The surface this nanobody covered was a mostly helical face of a Pseudomonas phage tail assembly chaperone, where hydrophobic side chains lay among polar and charged ones, with a short loop at one edge.

Target sequence: MAKISILQNPTFKADVEIPRVGDKPVKVQFVFNYLDRDKLADFTDAGLSSSKEVRELLDKDPTVREVTAKILDHQIDQLQTIIASWGFEEELNESNLRALVGSAASVPEAILIAYHGAYKAAREGN

Starting nanobody sequence: QVQLVETGGGLVQPGGSLKLSCAASGSISDIILMGWYRQAPGKQRELVATMGSKGTILSEDSVKGRFTISRDNAKNTVYLQMNSLKPEDTAVYYCNAFKAGPIIIFYWGQGTQVTVSS

Modelled complex:
Amino acid sequence: MAKISILQNPTFKADVEIPRVGDKPVKVQFVFNYLDRDKLADFTDAGLSSSKEVRELLDKDPTVREVTAKILDHQIDQLQTIIASWGFEEELNESNLRALVGSAASVPEAILIAYHGAYKAAREGN
Amino acid sequence: QVQLVETGGGLVQPGGSLKLSCAASGSISDIILMGWYRQAPGKQRELVATMGSKGTILSEDSVKGRFTISRDNAKNTVYLQMNSLKPEDTAVYYCNAFKAGPIIIFYWGQGTQVTVSS
Repeated sequence: MAKISILQNPTFKADVEIPRVGDKPVKVQFVFNYLDRDKLADFTDAGLSSSKEVRELLDKDPTVREVTAKILDHQIDQLQTIIASWGFEEELNESNLRALVGSAASVPEAILIAYHGAYKAAREGN
Repeated sequence: QVQLVETGGGLVQPGGSLKLSCAASGSISDIILMGWYRQAPGKQRELVATMGSKGTILSEDSVKGRFTISRDNAKNTVYLQMNSLKPEDTAVYYCNAFKAGPIIIFYWGQGTQVTVSS
């Protein structure tokens, strides 16, 4: 009889369609961190805090550069939390992640949508 | 999920005008910025103009005085009135919405081509 652990798998996989300038999108496999209840709460609080910071910045007569930089920093923080590994040839680190996001503005959306869909399925599909 | 549908692109002569529209639908609460980016061949996508939910307007210097962003809250639609168009304005224009919340997401439209050529 197989033994069943109370521990969840620490990661799950999903394919992400990465847009390519002047070309069709490519599918890249990502391995995402499974966030347990406590880590999901931390992630949620960080997102709410980041959203509050952007709202407050908008009230302070900001420049385009200030708003764009703040949002990018928050997107990178989110992606670093959820990504365990990726199918690109480059090593997963902050510098390469920023390069990826900077190469196509829709990349954070593609990753987060894939994460959310796969996370929900992994949590509910048992 | 937020869906963004752009209309209004086309071909226009230098000095001409176009008006872009972007209608948002779906889970549109907590959108705190909605506006327009553009991407010319071989260049990074760049902000053109965006509007905060409280009315703050951010525009790139190169379009100030020529482009005007506005919104119709009843229709969840933002507009970009583009006047005095130059060949340098040629690009695909993308509607963008920044949704605040526990997960920060930018949503993008499919894009509409604007071509300024004589």

All structures and binding effects here were computed and would need confirming by experiment. Numbering runs sequentially along each chain, without an antibody numbering scheme. Each variant was built on, and compared with, the best design up to that point, called the working design.

## Variant 1: p.Thr56Ser

The p.Thr56Ser variant's affinity probably sank below that of the starting design. In the binder's CDR2, Thr56 had hydrogen-bonded to the backbone of target Leu58. Serine kept a hydroxyl, but the variant could not be placed reliably on the target. Threonine's methyl group may have helped orient that hydroxyl.

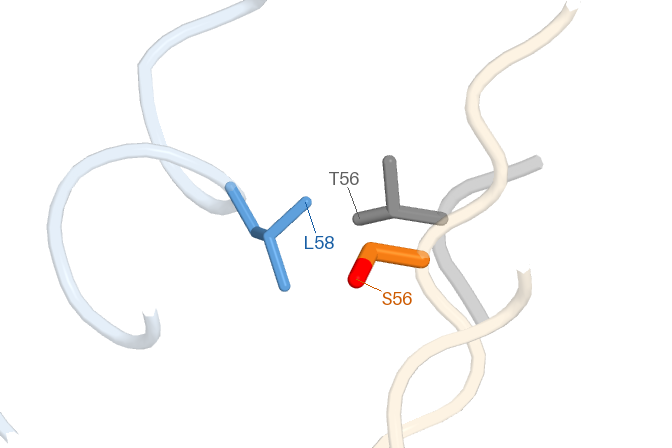
The p.Thr56Ser site beside target Leu58, with the old side chain gray, the new one orange and target residues blue. Dashes in these pictures mark polar contacts in a single prediction; the text goes by what most predictions agree on, which may be fewer bonds.

## Variant 2: p.Ile104Gln

With p.Ile104Gln introduced, binding was predicted to stay about the same. Ile104, in CDR3, had rested against target Ser50, His74 and Gln78, with a backbone hydrogen bond to Gln78. Glutamine retained the His74 contact and hydrogen-bonded to Ser50, Ser51 and the backbone of Gly47. These polar interactions apparently just made up for what was lost, and isoleucine stayed.

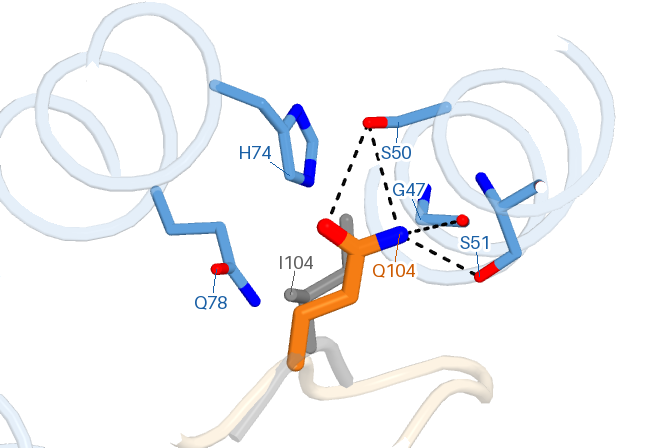
Close-up of p.Ile104Gln with target Gly47, Ser50, Ser51, His74 and Gln78.

## Variant 3: p.Ile105Leu

Introducing p.Ile105Leu left the predicted affinity essentially unchanged. This CDR3 isoleucine had only grazed target Glu109 and Leu112, and leucine made no lasting contact. Some nearby interactions shifted, but the side chain itself seemed to have little at stake. The mutation was not kept.

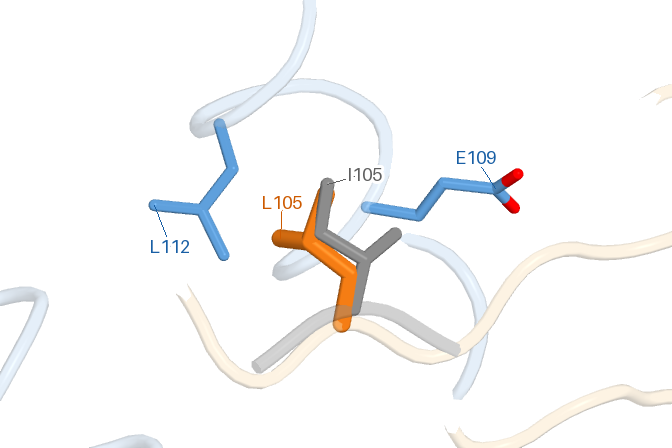
Close-up of p.Ile105Leu with target Glu109 and Leu112.

## Variant 4: p.Leu33Val

The p.Leu33Val variant's affinity probably fell far below the working design's. The binder's Leu33, in CDR1, had leaned against target Leu58, and with valine no dependable binding mode emerged. Valine is also hydrophobic, but it is shorter and branches next to the backbone, so it may have been unable to reach that partner.

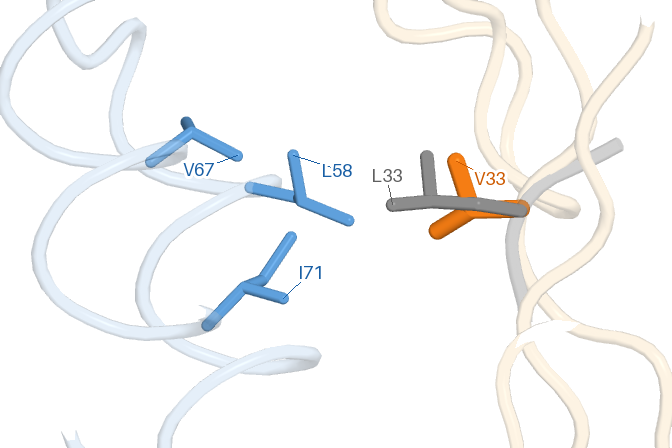
Close-up of p.Leu33Val with target Leu58, Val67 and Ile71.

## Variant 5: p.Lys54Phe

With p.Lys54Phe in the binder, binding was predicted to weaken sharply. Lys54 of CDR2 had formed a salt bridge with target Asp59, whereas the variant had no well-defined position on the target. An uncharged ring cannot pair with a carboxylate, so the lost salt bridge was a likely cause, perhaps along with the ring's bulk.

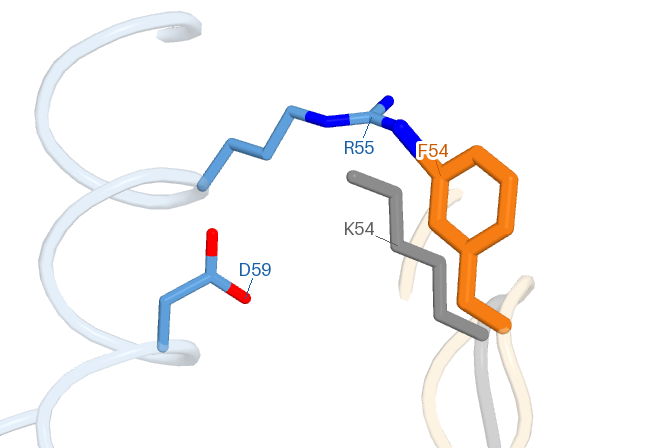
Close-up of p.Lys54Phe with target Arg55 and Asp59.

## Variant 6: p.Ile104Asp

Introducing p.Ile104Asp decreased the predicted affinity. In place of isoleucine's fit against target Ser50, His74 and Gln78, aspartate gave an arrangement too uncertain to interpret. Glutamine had been tolerated here, so polarity alone was an unlikely explanation. More plausibly, a short, charged side chain was costly to bury. The starting sequence remained the working design.

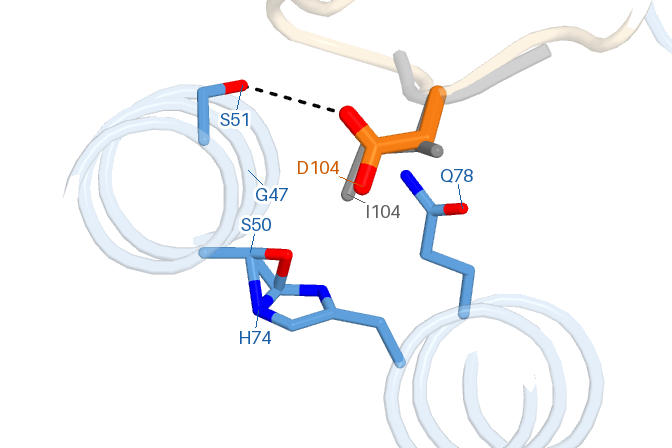
Close-up of p.Ile104Asp with target Gly47, Ser50, Ser51, His74 and Gln78.

## Variant 7: p.Leu58Gln and p.Gly101Ile

The affinity of the variant carrying p.Leu58Gln and p.Gly101Ile probably dropped far below the working design's. The binder's own Leu58, in CDR2, had covered target Pro62 and Val67, while Gly101 in CDR3 had made a backbone hydrogen bond to target Ser51. No trustworthy complex was obtained. A polar amide on a hydrophobic patch could have been responsible, as could a branched residue crowding the loop, and the pairing left this unresolved.

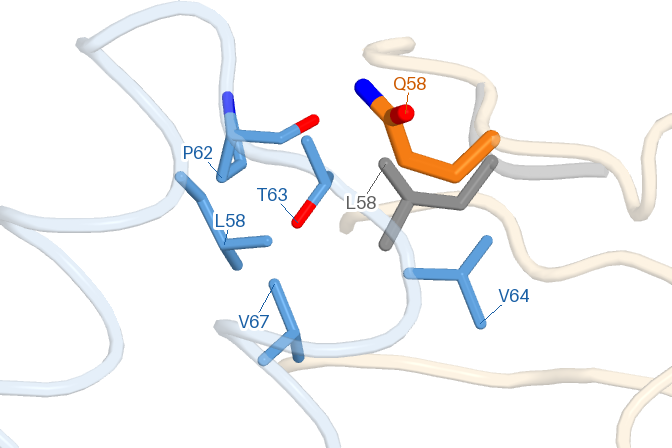
Close-up of p.Leu58Gln, with the variant laid onto the earlier design's pose, beside target Leu58, Pro62, Thr63, Val64 and Val67.

## Variant 8: p.Phe98Leu and p.Pro102Ala

With p.Phe98Leu and p.Pro102Ala introduced together, binding was predicted to improve greatly. Both sat in CDR3. Phe98 had contacted target Val54 and Ile71, and leucine kept only Ile71. Pro102 had lain against target Thr44 and Leu48, which alanine merely brushed.

The new contacts appeared elsewhere. Binder Ile32 reached target Leu58, binder Leu58 reached target Val64, and the backbone of binder Ala100 hydrogen-bonded to target Arg55, although CDR3 gave up some packing with target Leu112 and Gln78. Smaller residues may have let the loops settle differently, but neither mutation could be credited alone. Both entered the working design.

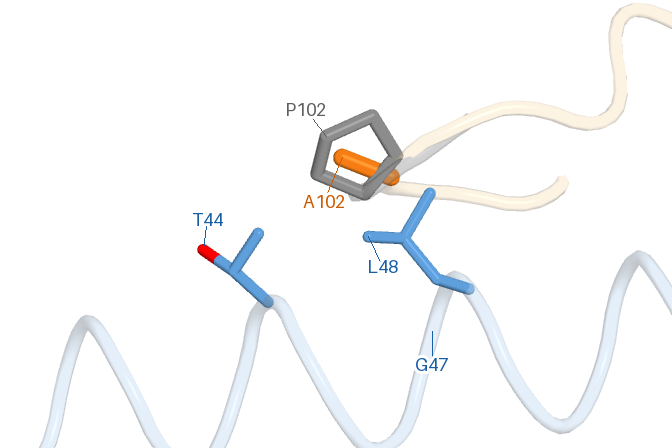
Close-up of p.Pro102Ala with target Thr44, Gly47 and Leu48.

## Variant 9: p.Leu58Ile and p.Ser59Ile

Introducing p.Leu58Ile and p.Ser59Ile into CDR2 lowered the predicted affinity. Binder Leu58 had spanned target Pro62, Val64 and Val67, and isoleucine held the valines but lost the proline. Binder position 59 only skimmed Val64 with either residue. The altered branching at 58 was thus the more visible suspect, though it was not isolated. Neither mutation was kept.

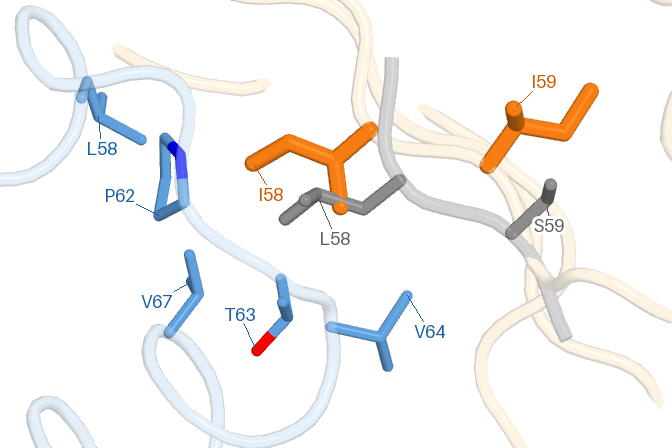
Close-up of p.Leu58Ile and p.Ser59Ile with target Leu58, Pro62, Thr63, Val64 and Val67.

## Variant 10: p.Phe106His

The p.Phe106His variant's affinity probably rose above the working design's. Phe106, in CDR3, had pressed against target Ile71 and Gln75, while histidine made only glancing contact with these and with Glu109. The contacts did not explain the gain, although a smaller, polar ring might have suited the neighboring glutamine and glutamate better. His106 was carried forward.

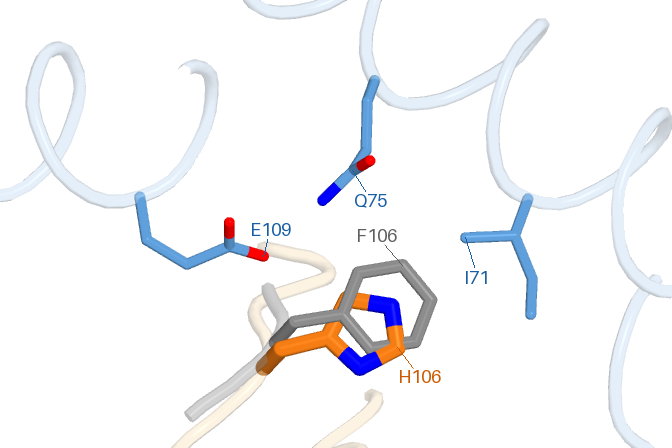
Close-up of p.Phe106His with target Ile71, Gln75 and Glu109.

## Variant 11: p.Ile103Phe

With p.Ile103Phe introduced, binding was predicted to weaken. Ile103 of CDR3 had contacted target Phe43, and the larger ring added Gln78, Ile82, Leu112, Tyr115 and His116. However, binder Ala100 lost its packing and backbone hydrogen bond with target Ser51, and binder Ile32 left target Leu58. Accommodating the ring may have shifted the loops at a cost greater than the extra contact was worth. Isoleucine stayed.

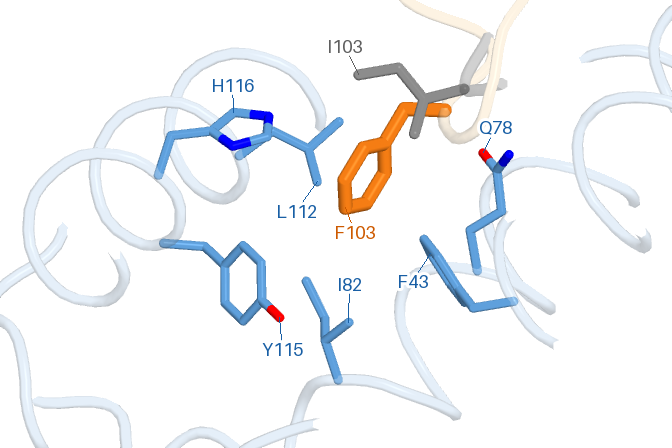
Close-up of p.Ile103Phe with target Phe43, Gln78, Ile82, Leu112, Tyr115 and His116.

## Variant 12: p.Ile104Met

Introducing p.Ile104Met left the predicted affinity about where it was. Methionine kept isoleucine's contacts with target Ser50 and His74 and extended to Ser51 and Val54. Meanwhile, the backbone hydrogen bond to target Gln78 disappeared, as did the salt bridge from binder Asp30 to target Arg55. Gains and losses seemed to cancel, and the mutation was set aside.

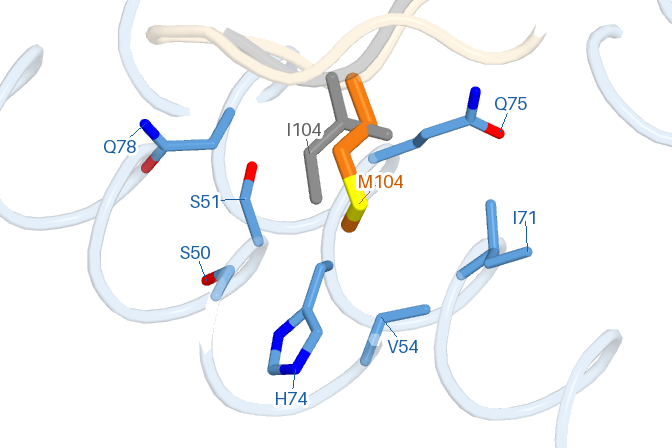
Close-up of p.Ile104Met with target Ser50, Ser51, Val54, Ile71, His74, Gln75 and Gln78.

## Variant 13: p.Ile104Phe

The p.Ile104Phe variant's affinity probably exceeded the working design's. Where isoleucine had met target Ser50 and His74, the ring also reached Ser51, Val54 and Ile71. The position lost its backbone hydrogen bonds to target Gln75 and Gln78, but binder Ala102 picked one up with Gln78. A broad, rigid ring plausibly filled this space between helices better than isoleucine or flexible methionine had. Phe104 joined the working design.

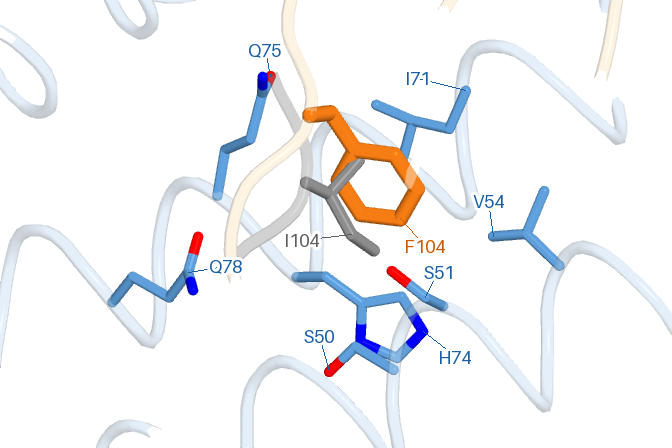
Close-up of p.Ile104Phe with target Ser50, Ser51, Val54, Ile71, His74, Gln75 and Gln78.

## Variant 14: p.Leu58Val

With p.Leu58Val in the binder, binding was predicted to weaken severely. Leucine had been lying against target Pro62 and Val67, and valine met only Val64. This mutation tested the position alone, and it suggested that hydrophobicity was not enough without leucine's length and shape. Leucine was retained.

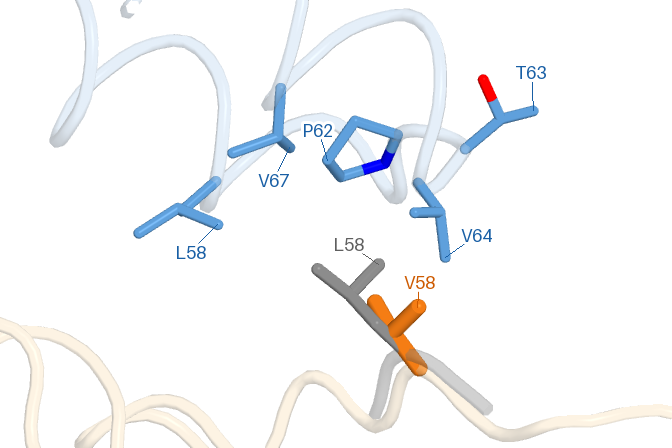
Close-up of p.Leu58Val with target Leu58, Pro62, Thr63, Val64 and Val67.

## Variant 15: p.Lys54Arg and p.Leu58Thr

Introducing p.Lys54Arg and p.Leu58Thr reduced the predicted affinity. Arginine preserved the salt bridge to target Asp59 and also lay against that residue. Threonine, like valine, exchanged target Pro62 and Val67 for Val64, making it the likelier cause. The drop was smaller than with valine, perhaps cushioned by arginine or by a new hydrogen bond from binder His106 to target Glu109. The pair was discarded.

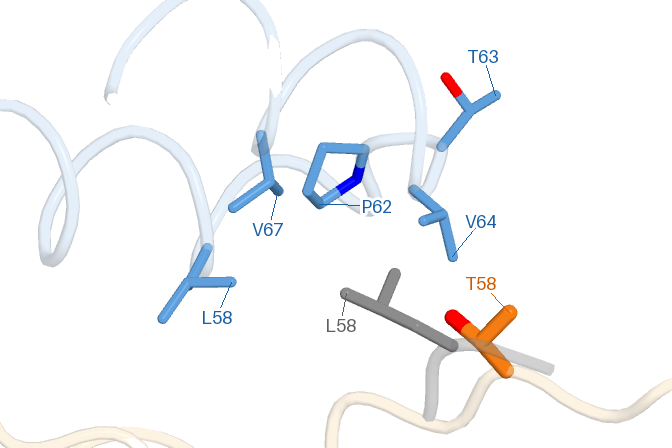
Close-up of p.Leu58Thr with target Leu58, Pro62, Thr63, Val64 and Val67.

## Variant 16: p.Ala102Gln

The p.Ala102Gln variant's affinity probably stayed level with the working design's. Glutamine kept alanine's backbone hydrogen bond to target Gln78, added contact with Phe43 and Thr44, and hydrogen-bonded to Thr44 and His116. However, the backbones of binder Ala100 and Gly101 lost their hydrogen bonds to target Ser51. The loop appeared to have traded one attachment for another, and alanine remained.

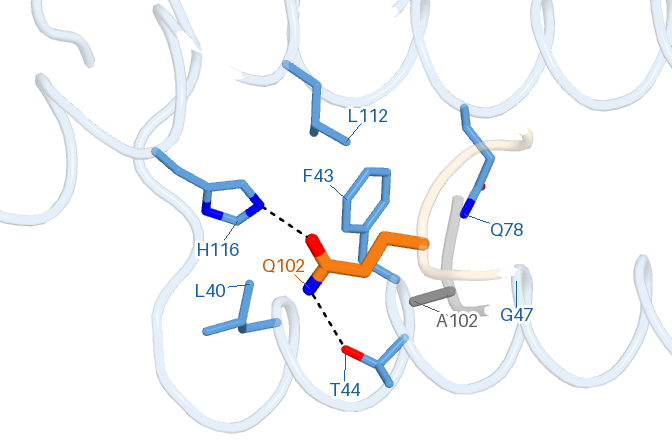
Close-up of p.Ala102Gln with target Leu40, Phe43, Thr44, Gly47, Gln78, Leu112 and His116.

## Variant 17: p.Leu58Ser and p.Ile103Tyr

With p.Leu58Ser and p.Ile103Tyr introduced, binding was predicted to weaken. Serine gave up leucine's hold on target Pro62 and Val67 and scarcely reached Val64. Tyrosine contacted target Leu112 and His116, just as isoleucine had. The vacated hydrophobic patch was the clearer problem, but phenylalanine had also been unfavorable at binder position 103, so both mutations may have contributed. Neither was adopted.

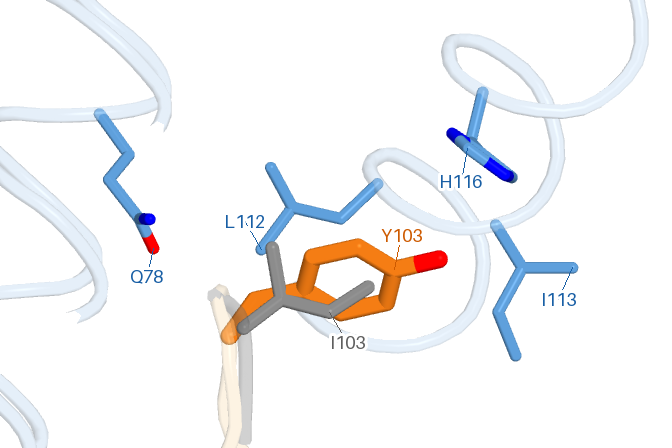
Close-up of p.Ile103Tyr with target Gln78, Leu112, Ile113 and His116.

## Variant 18: p.Ile105Gln

Introducing p.Ile105Gln made no appreciable difference to the predicted affinity. Binder Ile105 by now lay against target Ile113, and glutamine did the same, presumably through its methylene groups. As with leucine earlier, the position seemed tolerant, and isoleucine was left in place.

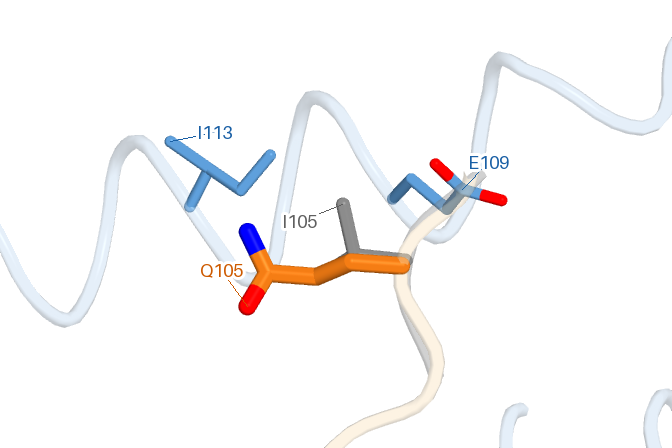
Close-up of p.Ile105Gln with target Glu109 and Ile113.

## The resulting design

The best design overall was variant 13, carrying p.Phe98Leu, p.Pro102Ala, p.Ile104Phe and p.Phe106His, all in CDR3. It was predicted to bind far better than the starting nanobody, with a confidently modelled interface.

Final nanobody sequence: QVQLVETGGGLVQPGGSLKLSCAASGSISDIILMGWYRQAPGKQRELVATMGSKGTILSEDSVKGRFTISRDNAKNTVYLQMNSLKPEDTAVYYCNALKAGAIFIHYWGQGTQVTVSS

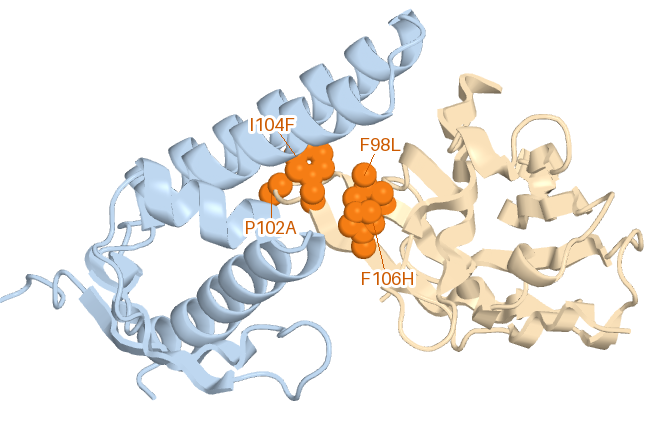
The whole final complex, with the target pale blue, the binder pale orange and side chains that differ from the start as orange spheres.

## What this target wanted from a binder

In CDR1 and CDR2, the predictions favored the original residues: leucine at binder position 33 against target Leu58, leucine at 58 across target Pro62 and Val67, a positive charge at 54 facing target Asp59, and threonine at 56 bonding to the target backbone. Binder Asp30 paired with target Arg55, Ile32 met target Arg55 and Leu58, and Leu47 covered target Val64, though none of these was varied.

In CDR3, the predictions favored phenylalanine at 104, among target Ser50, Ser51, Val54, Ile71 and His74, and the more modest isoleucine at 103, against target Leu112 and His116. Leu98 and Ala102 were favored as a pair, as was histidine at 106, which ended up beside target Glu109. Backbone hydrogen bonds from binder residues 100 to 102 tied the loop to target Ser51 and Gln78, while position 105 accepted either hydrophobic or polar side chains.

The predictions argued against shortening binder Leu33, Thr56 or Leu58, and against phenylalanine at 54 or 103 or aspartate at 104. They also gave little reason to add contacts at one position when the rest of the loop lost its hold in exchange.